Target, a DUF982 domain-containing protein from an unclassified Rhizobium: MDKNYWPDPVALKLPELGIRTVENTYDAAAYLMEEWPVDHGEAYDRALRMCLLSIRGKKQPATARRAFIDAANEAHIHIKLAA

Starting binder, an antibody Fv: VH: EVQLVESGGGLVQPGGSLRLSCAASGFRLNAYRTHWVRQAPGKGLEWVASILTALDEISYADSVKGRFTISADTSKNTAYLQMNSLRAEDTAVYYCARIRSPRNLSRSRGSLKDYWGQGTLVTVSS VL: DIQMTQSPSSLSASVGDRVTITCRASQSISNELAWYQQKPGKAPKLLIYSASSLESGVPSRFSGSRSGTDFTLTISSLQPEDFATYYCQQQYRDIILTFGQGTKVEIK

Computed backbone of the complex, before any changes:
Amino acid sequence: MDKNYWPDPVALKLPELGIRTVENTYDAAAYLMEEWPVDHGEAYDRALRMCLLSIRGKKQPATARRAFIDAANEAHIHIKLAA
Amino acid sequence: EVQLVESGGGLVQPGGSLRLSCAASGFRLNAYRTHWVRQAPGKGLEWVASILTALDEISYADSVKGRFTISADTSKNTAYLQMNSLRAEDTAVYYCARIRSPRNLSRSRGSLKDYWGQGTLVTVSS
Amino acid sequence: DIQMTQSPSSLSASVGDRVTITCRASQSISNELAWYQQKPGKAPKLLIYSASSLESGVPSRFSGSRSGTDFTLTISSLQPEDFATYYCQQQYRDIILTFGQGTKVEIK
């Protein structure tokens, strides 16, 4: 199993890109790095850190996923966690 | 577009101090490693320091350890190089750069490109 | 620590010549080596990454190769605009960069 895969994807509505489904930590990091509507915040900083550490194998994918959700909430991004 | 602009160079006496700035635009500086690379007149490229703010990862070349401090202010999207106890051999053009990563840290497009500033001259002379 | 030994330090060549520049790493760095071109008064420009991959927009006369810890930059037919200094640079496993000493290519 890909160690950066998220069994429970996160769907979110990004201001410029529209609706996107995030299924792994690599894509989450890329959204935080290049497509995020804000460039700072405690949850944003933690999400970026957790995603990068998870990619390095220092944190679990679930930890990165939770941090990513918190960053979306901080940025007032609409998210959907269940089908 | 992505740009890096150095500033703060100038003439300073040995033992003096100077702070260089690297202003980034078009990308989030805290998400990518920023390098300082210098080049003495007529000489080759020498790596000086790097910072990845997201992970609090900082490294220095042995030639500058204890004298130089790299930092970043994410609210200004700017990296800094504080240079103390300057010596004549620190005379150089200082570049800041975002280097194409040999390791794929994410799927971001920014990890696949090199960006360099124009350089700022520091002259250490009595 | 990894050292990069680049040779020659300078060379003179005519337009149309084949030019070869070499770089040796003090230990294995896999294929994580780049080649840069620098013209006077300008920042370095990336030519080759991952030992042999051509950066977008770089002419096909530039190529790179690897044999163990030996790396080669080749310019198959030197052009007037290739007057520059060339550097190898490694970024293997570390957040530290190491540059070769540089090779100044002069056009006769």

The site is mostly helical. It combines nonpolar residues (A30, M33, L48, L52, L53) with acidic D27 and E34 and basic R49 and R56. The binder approaches it with its three heavy-chain CDR loops. Binder residues are marked HC (heavy chain) or LC (light chain), and numbering is sequential along each chain. All structures and outcomes here are computed, so real binding may differ.

Each variant is compared with the reference, the best design so far, which is initially the starting binder.

## Variant 1

HC L52N/L55G/G110F is predicted to leave the binder holding the target far less tightly. No reliable pose emerges. In the reference, HC L55 in CDR-H2 lies against target R49, L52, L53 and R56, a contact that glycine has no side chain to make. The edits at HC 52 and 110 may also contribute.

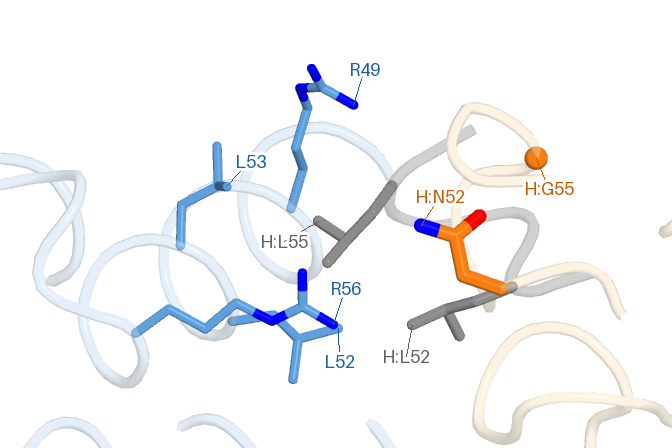
HC L55G/L52N overlaid on the reference pose near target R49, L52, L53 and R56, with old side chains gray, new ones orange and target residues blue. Here and below, any dashes link polar atoms that lie close in one sampled model; only those that persist from model to model count as bonds in the text.

## Variant 2

With HC N30Y/N104P/G110S, the complex is expected to be about as stable as before. In CDR-H1, HC Y30 rests on target D45 and L48 and hydrogen-bonds to the D45 backbone, where asparagine only grazed the surface. HC P104 gives up a marginal contact with target Y26, while HC S110 retains a hydrogen bond to target E34. The edits are not kept.

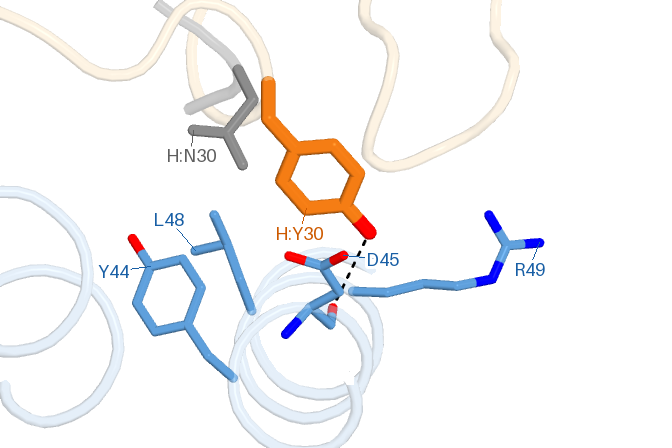
HC N30Y with target Y44, D45, L48 and R49.

## Variant 3

For HC L52Y, predicted affinity falls far below the reference. The leucine only brushes target R56, yet with tyrosine the model finds no dependable pose. A larger ring may be hard to accommodate in this part of CDR-H2.

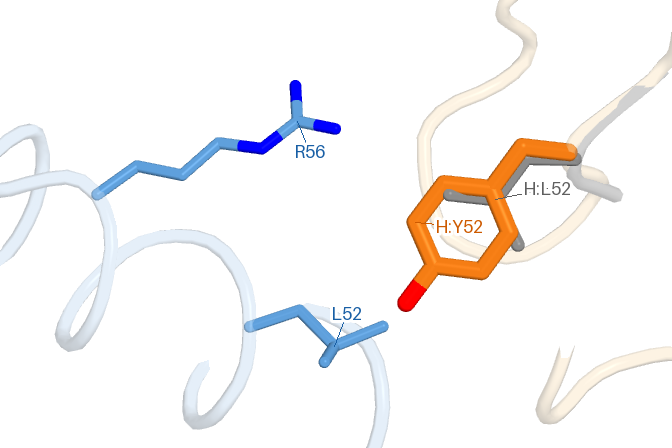
HC L52Y overlaid on the reference pose near target L52 and R56.

## Variant 4

As for HC Y32F, modelled binding suffers. The CDR-H1 ring still lies on target M33, but without its hydroxyl it no longer hydrogen-bonds to target E34. CDR-H3 also loses polar links to target D27 and E34, suggesting that the hydroxyl helps seat more than one loop.

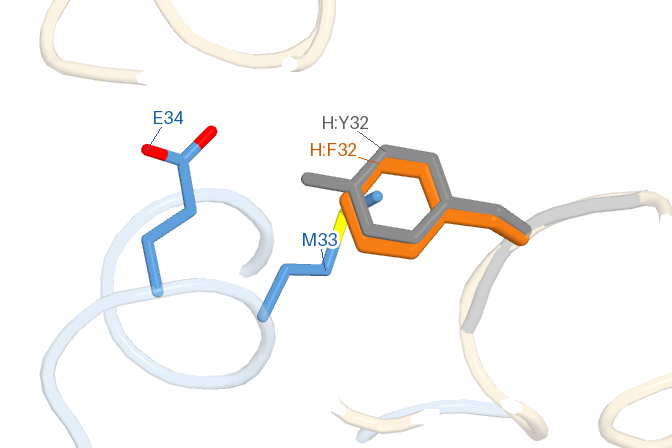
HC Y32F with target M33 and E34.

## Variant 5

HC D56G/S108F/R109G registers a drop in computed affinity, and its pose is uncertain. In the reference, HC D56 forms a salt bridge with target R49, while HC S108 and the HC R109 backbone hydrogen-bond to target E34. The two new glycines could also loosen their loops, so the cause cannot be singled out.

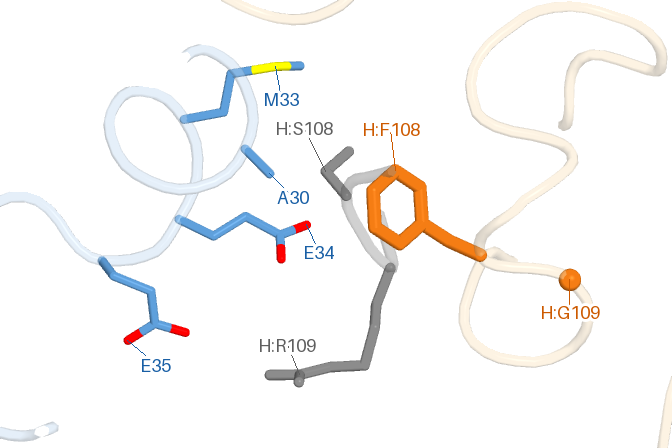
HC S108F/R109G overlaid on the reference pose near target A30, M33, E34 and E35.

## Variant 6

HC N30Y/N104P/S111L is predicted to leave the binder holding the target more tightly. HC Y30 again covers target D45 and L48, and HC P104 has no lasting contact. In CDR-H3, HC L111 reaches target M33, which serine did not, and leucine suits that nonpolar side chain.

Variant 2 shares two of these edits, so the difference points to adding HC L111, keeping HC G110, or both. This variant becomes the reference.

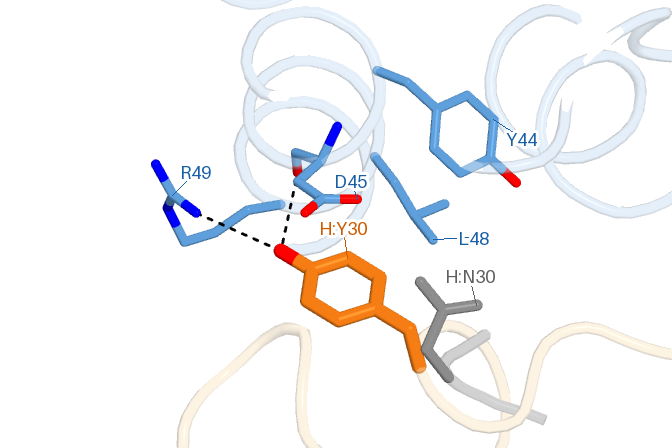
HC N30Y beside target Y44, D45, L48 and R49.

## Variant 7

If the binder acquires HC E57K, the complex is expected to be much less stable. The CDR-H2 glutamate forms a salt bridge with target R56. Lysine presumably turns that attraction into repulsion, and no convincing pose is found.

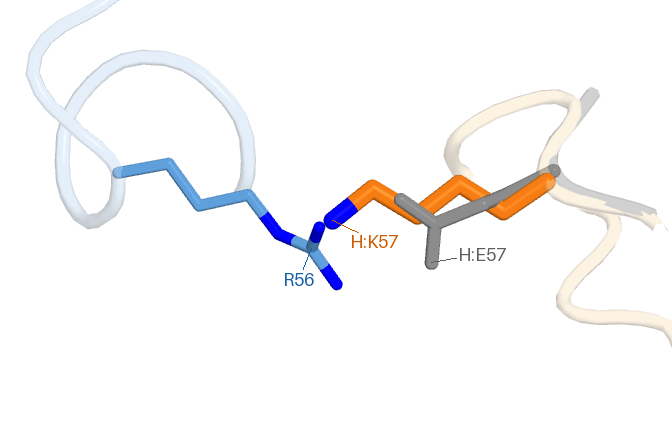
HC E57K overlaid on the reference pose near target R56.

## Variant 8

For HC G110A, predicted affinity is diminished. The glycine backbone hydrogen-bonds to target E34, whereas alanine hardly reaches it. HC S106 also loses a bond to target D27. Even a methyl group appears enough to shift this stretch of CDR-H3.

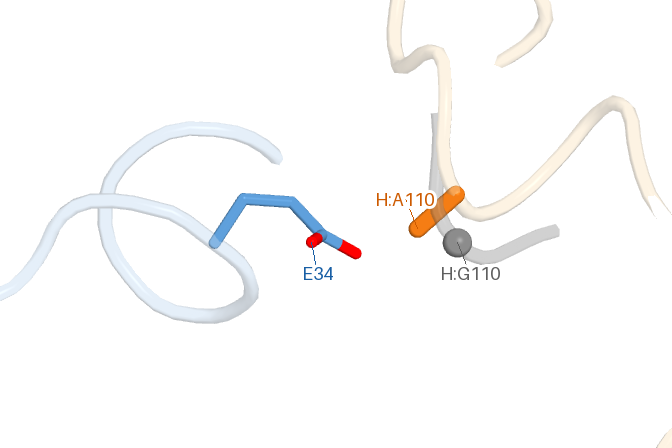
HC G110A with target E34.

## Variant 9

In the case of HC R107Y/S108M/G110R, modelled binding weakens. Tyrosine cannot reproduce the salt bridge from HC R107 to target D27. HC M108 touches target A30 but gives up the serine's bond to target E34, and HC R110 loses contact with E34 too. Together, the edits strip CDR-H3 of polar links to these acidic residues.

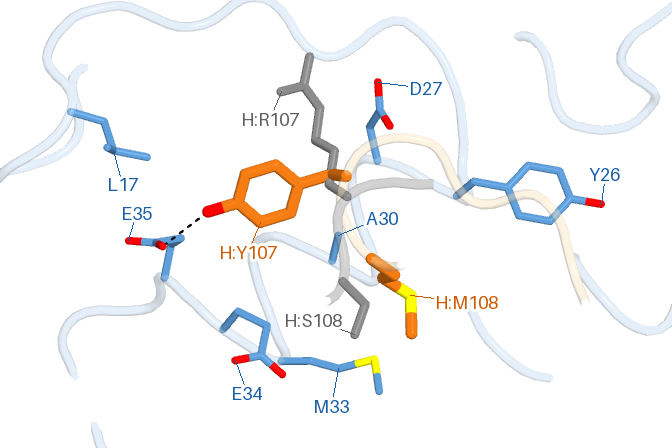
HC R107Y/S108M with target residues including D27, A30, M33 and E34.

## Variant 10

HC R109D shows lower computed affinity. The backbone bonds from both HC 109 and HC G110 to target E34 disappear. Although these are main-chain contacts, an aspartate near target E34 and E35 plausibly pushes the loop away by charge repulsion.

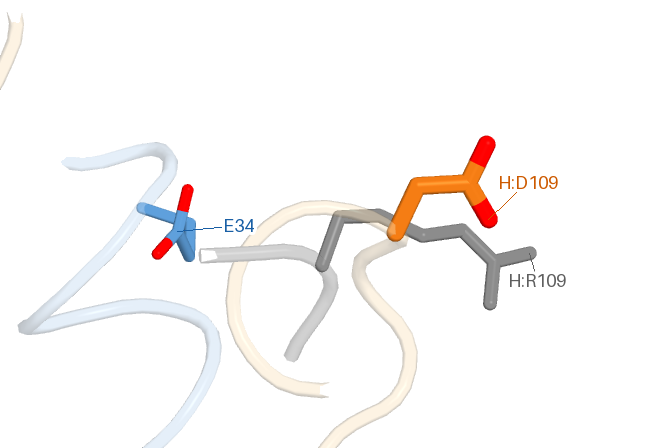
HC R109D with target E34.

## Variant 11

HC Y30R/A31F/L55M is predicted to leave the binder holding the target far less tightly. It has no reliable pose. The edits replace the ring on target D45 and L48, add bulk where HC A31 meets target M33, and exchange the leucine on target L52 and L53 for a more flexible side chain. Any of these could spoil the fit.

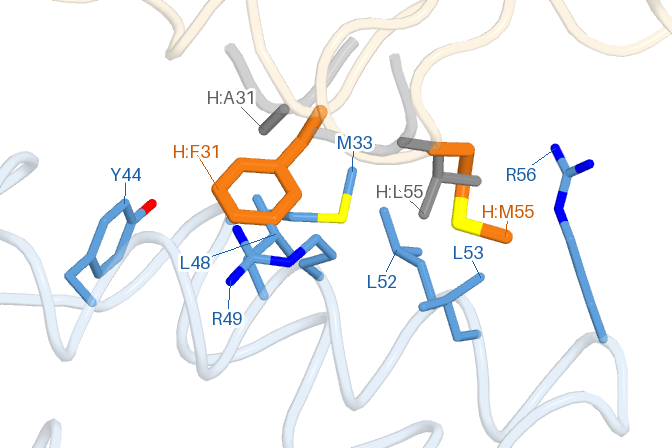
HC L55M/A31F overlaid on the reference pose near target residues including M33, L48, L52 and L53.

## Variant 12

With HC R33G, the complex is expected to be much less stable. The CDR-H1 arginine sits near the like charge of target R56. Glycine removes that apparent conflict, and HC D56 regains a salt bridge to target R49, although HC Y30 and L105 each lose a contact. These changes hardly account for so large a drop. The arginine may support the binder's own loop structure.

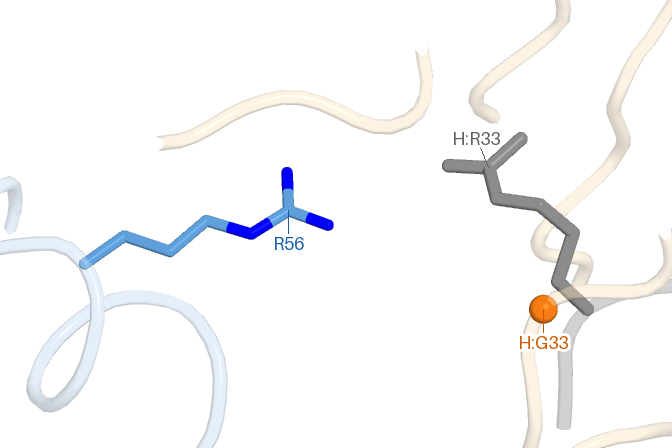
HC R33G with target R56.

## Variant 13

For HC Y32F/E57I/L105A, predicted affinity falls sharply. The edits remove the hydroxyl that bonds to target E34, the charge that pairs with target R56, and most of the side chain that touches target A29. No dependable pose remains. Only HC Y32F has been tried alone, and it was unfavorable.

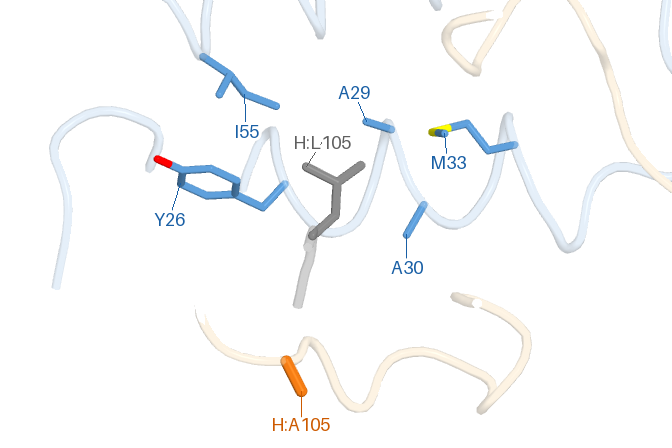
HC L105A overlaid on the reference pose near target Y26, A29, A30, M33 and I55.

## Variant 14

As for HC R107H, modelled binding suffers greatly. Histidine still lies against target D27 and Y31 and hydrogen-bonds to both, but the salt bridge to D27 is gone. A shorter, mostly neutral side chain seems a poor substitute for arginine on this acidic surface.

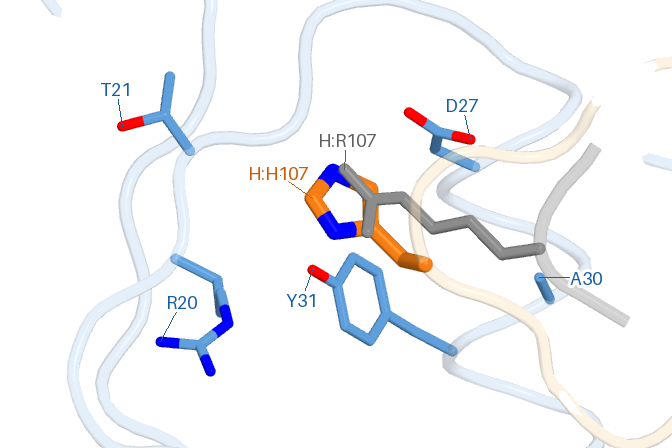
HC R107H with target residues including R20, D27 and Y31.

## Variant 15

HC Y30W registers a large drop in computed affinity. Tryptophan still covers target D45 and L48 but loses the bond to the D45 backbone. HC A54 leaves target L48, and HC R109 releases target E34. The larger ring may shift the whole binder, and a new salt bridge from LC D94 to target R56 does not compensate.

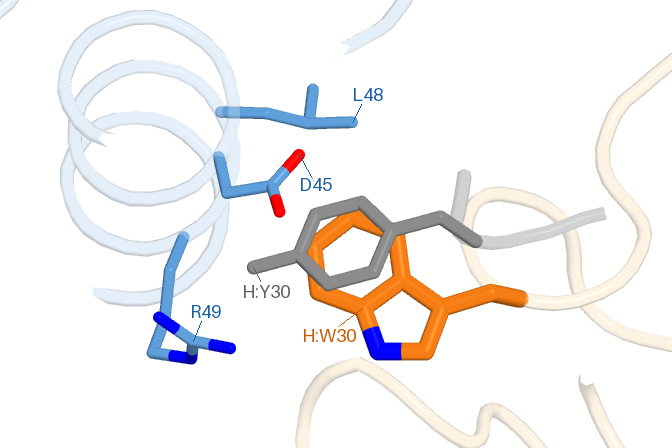
HC Y30W with target D45, L48 and R49.

## Variant 16

HC Y32F/G110S/D114S is predicted to leave the binder holding the target far less tightly. HC S110 bonds to target E34, but HC F32 cannot, and HC R109 loses its bond as well. HC 114 has no steady target contact with either side chain, so any effect there is probably indirect.

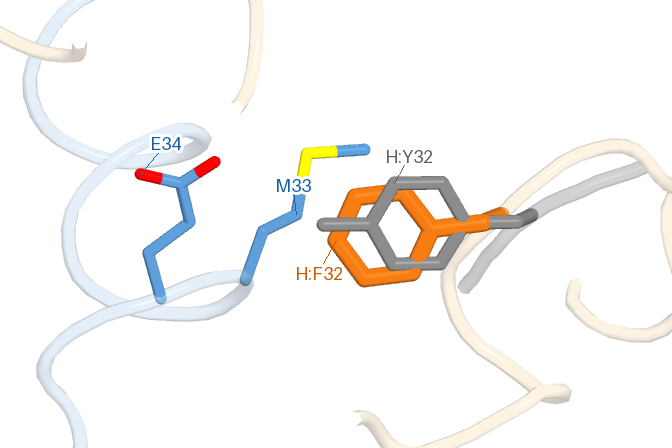
HC Y32F beside target M33 and E34.

## Variant 17

If the binder acquires HC R103F, the complex is expected to be more stable. The CDR-H3 arginine had no lasting contact, whereas phenylalanine settles against target Y26 and I55, and HC P104 and L105 join it on Y26. This nonpolar cluster likely explains the gain. HC Y30 loses its bond to the target D45 backbone, so that bond appears dispensable. This variant becomes the reference.

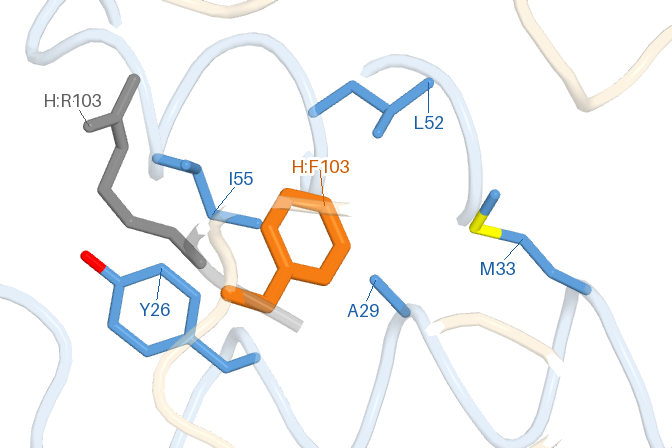
HC R103F, with the earlier binder overlaid on the new pose, near target Y26, A29, M33, L52 and I55.

## Variant 18

For HC L52Y in this new background, predicted affinity is diminished. This time a pose forms, with the tyrosine against target L52. HC S108 gains a bond to target E34, while HC R109 leaves target A30. The contacts do not clearly explain the decline, but its direction agrees with variant 3.

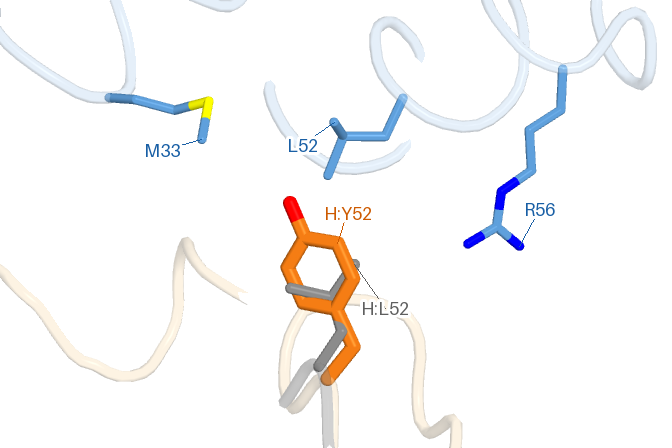
HC L52Y with target M33, L52 and R56.

## The resulting design

The best design is variant 17, which carries HC N30Y/R103F/N104P/S111L. It is predicted to bind far better than the starting binder, with moderate confidence in the modelled interface.

Final sequence: VH: EVQLVESGGGLVQPGGSLRLSCAASGFRLYAYRTHWVRQAPGKGLEWVASILTALDEISYADSVKGRFTISADTSKNTAYLQMNSLRAEDTAVYYCARIRSPFPLSRSRGLLKDYWGQGTLVTVSS VL: DIQMTQSPSSLSASVGDRVTITCRASQSISNELAWYQQKPGKAPKLLIYSASSLESGVPSRFSGSRSGTDFTLTISSLQPEDFATYYCQQQYRDIILTFGQGTKVEIK

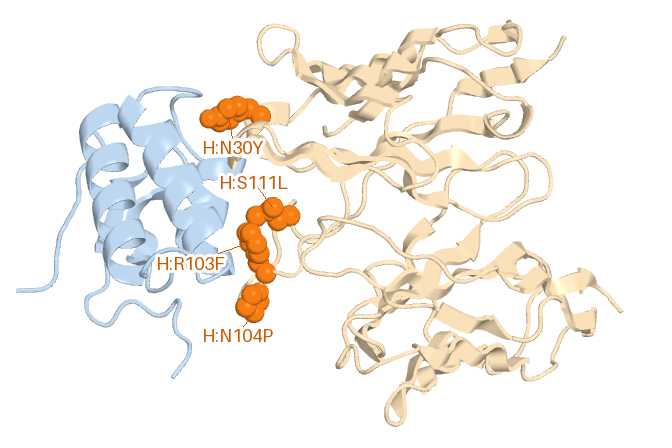
The whole final complex, with the target pale blue, the binder pale orange and side chains that differ from the start as orange spheres.

The predictions favor nonpolar side chains along the target's helices: HC F103 on Y26 and I55, HC L111 on A30, M33 and E34, HC Y30 on D45 and L48, and HC L55 on R49, L52 and L53. Of these residues, only HC F103 is shown to help by a single edit.

They also favor complementary charge. HC E57 pairs with target R56, and HC R107 and R109 face the acidic patch, both bridging to target E35 in the final pose. Glycine at HC 110 keeps the backbone bonded to target E34. Tyrosine is preferred at HC 32 and arginine at HC 33, although the final contacts do not show why.

The changes to avoid, by these predictions, are charge reversals at HC 57 and 109, loss of arginine at HC 33 or 107, removal of the HC Y32 hydroxyl, and added bulk at HC 52 or 110 or beyond tyrosine at HC 30.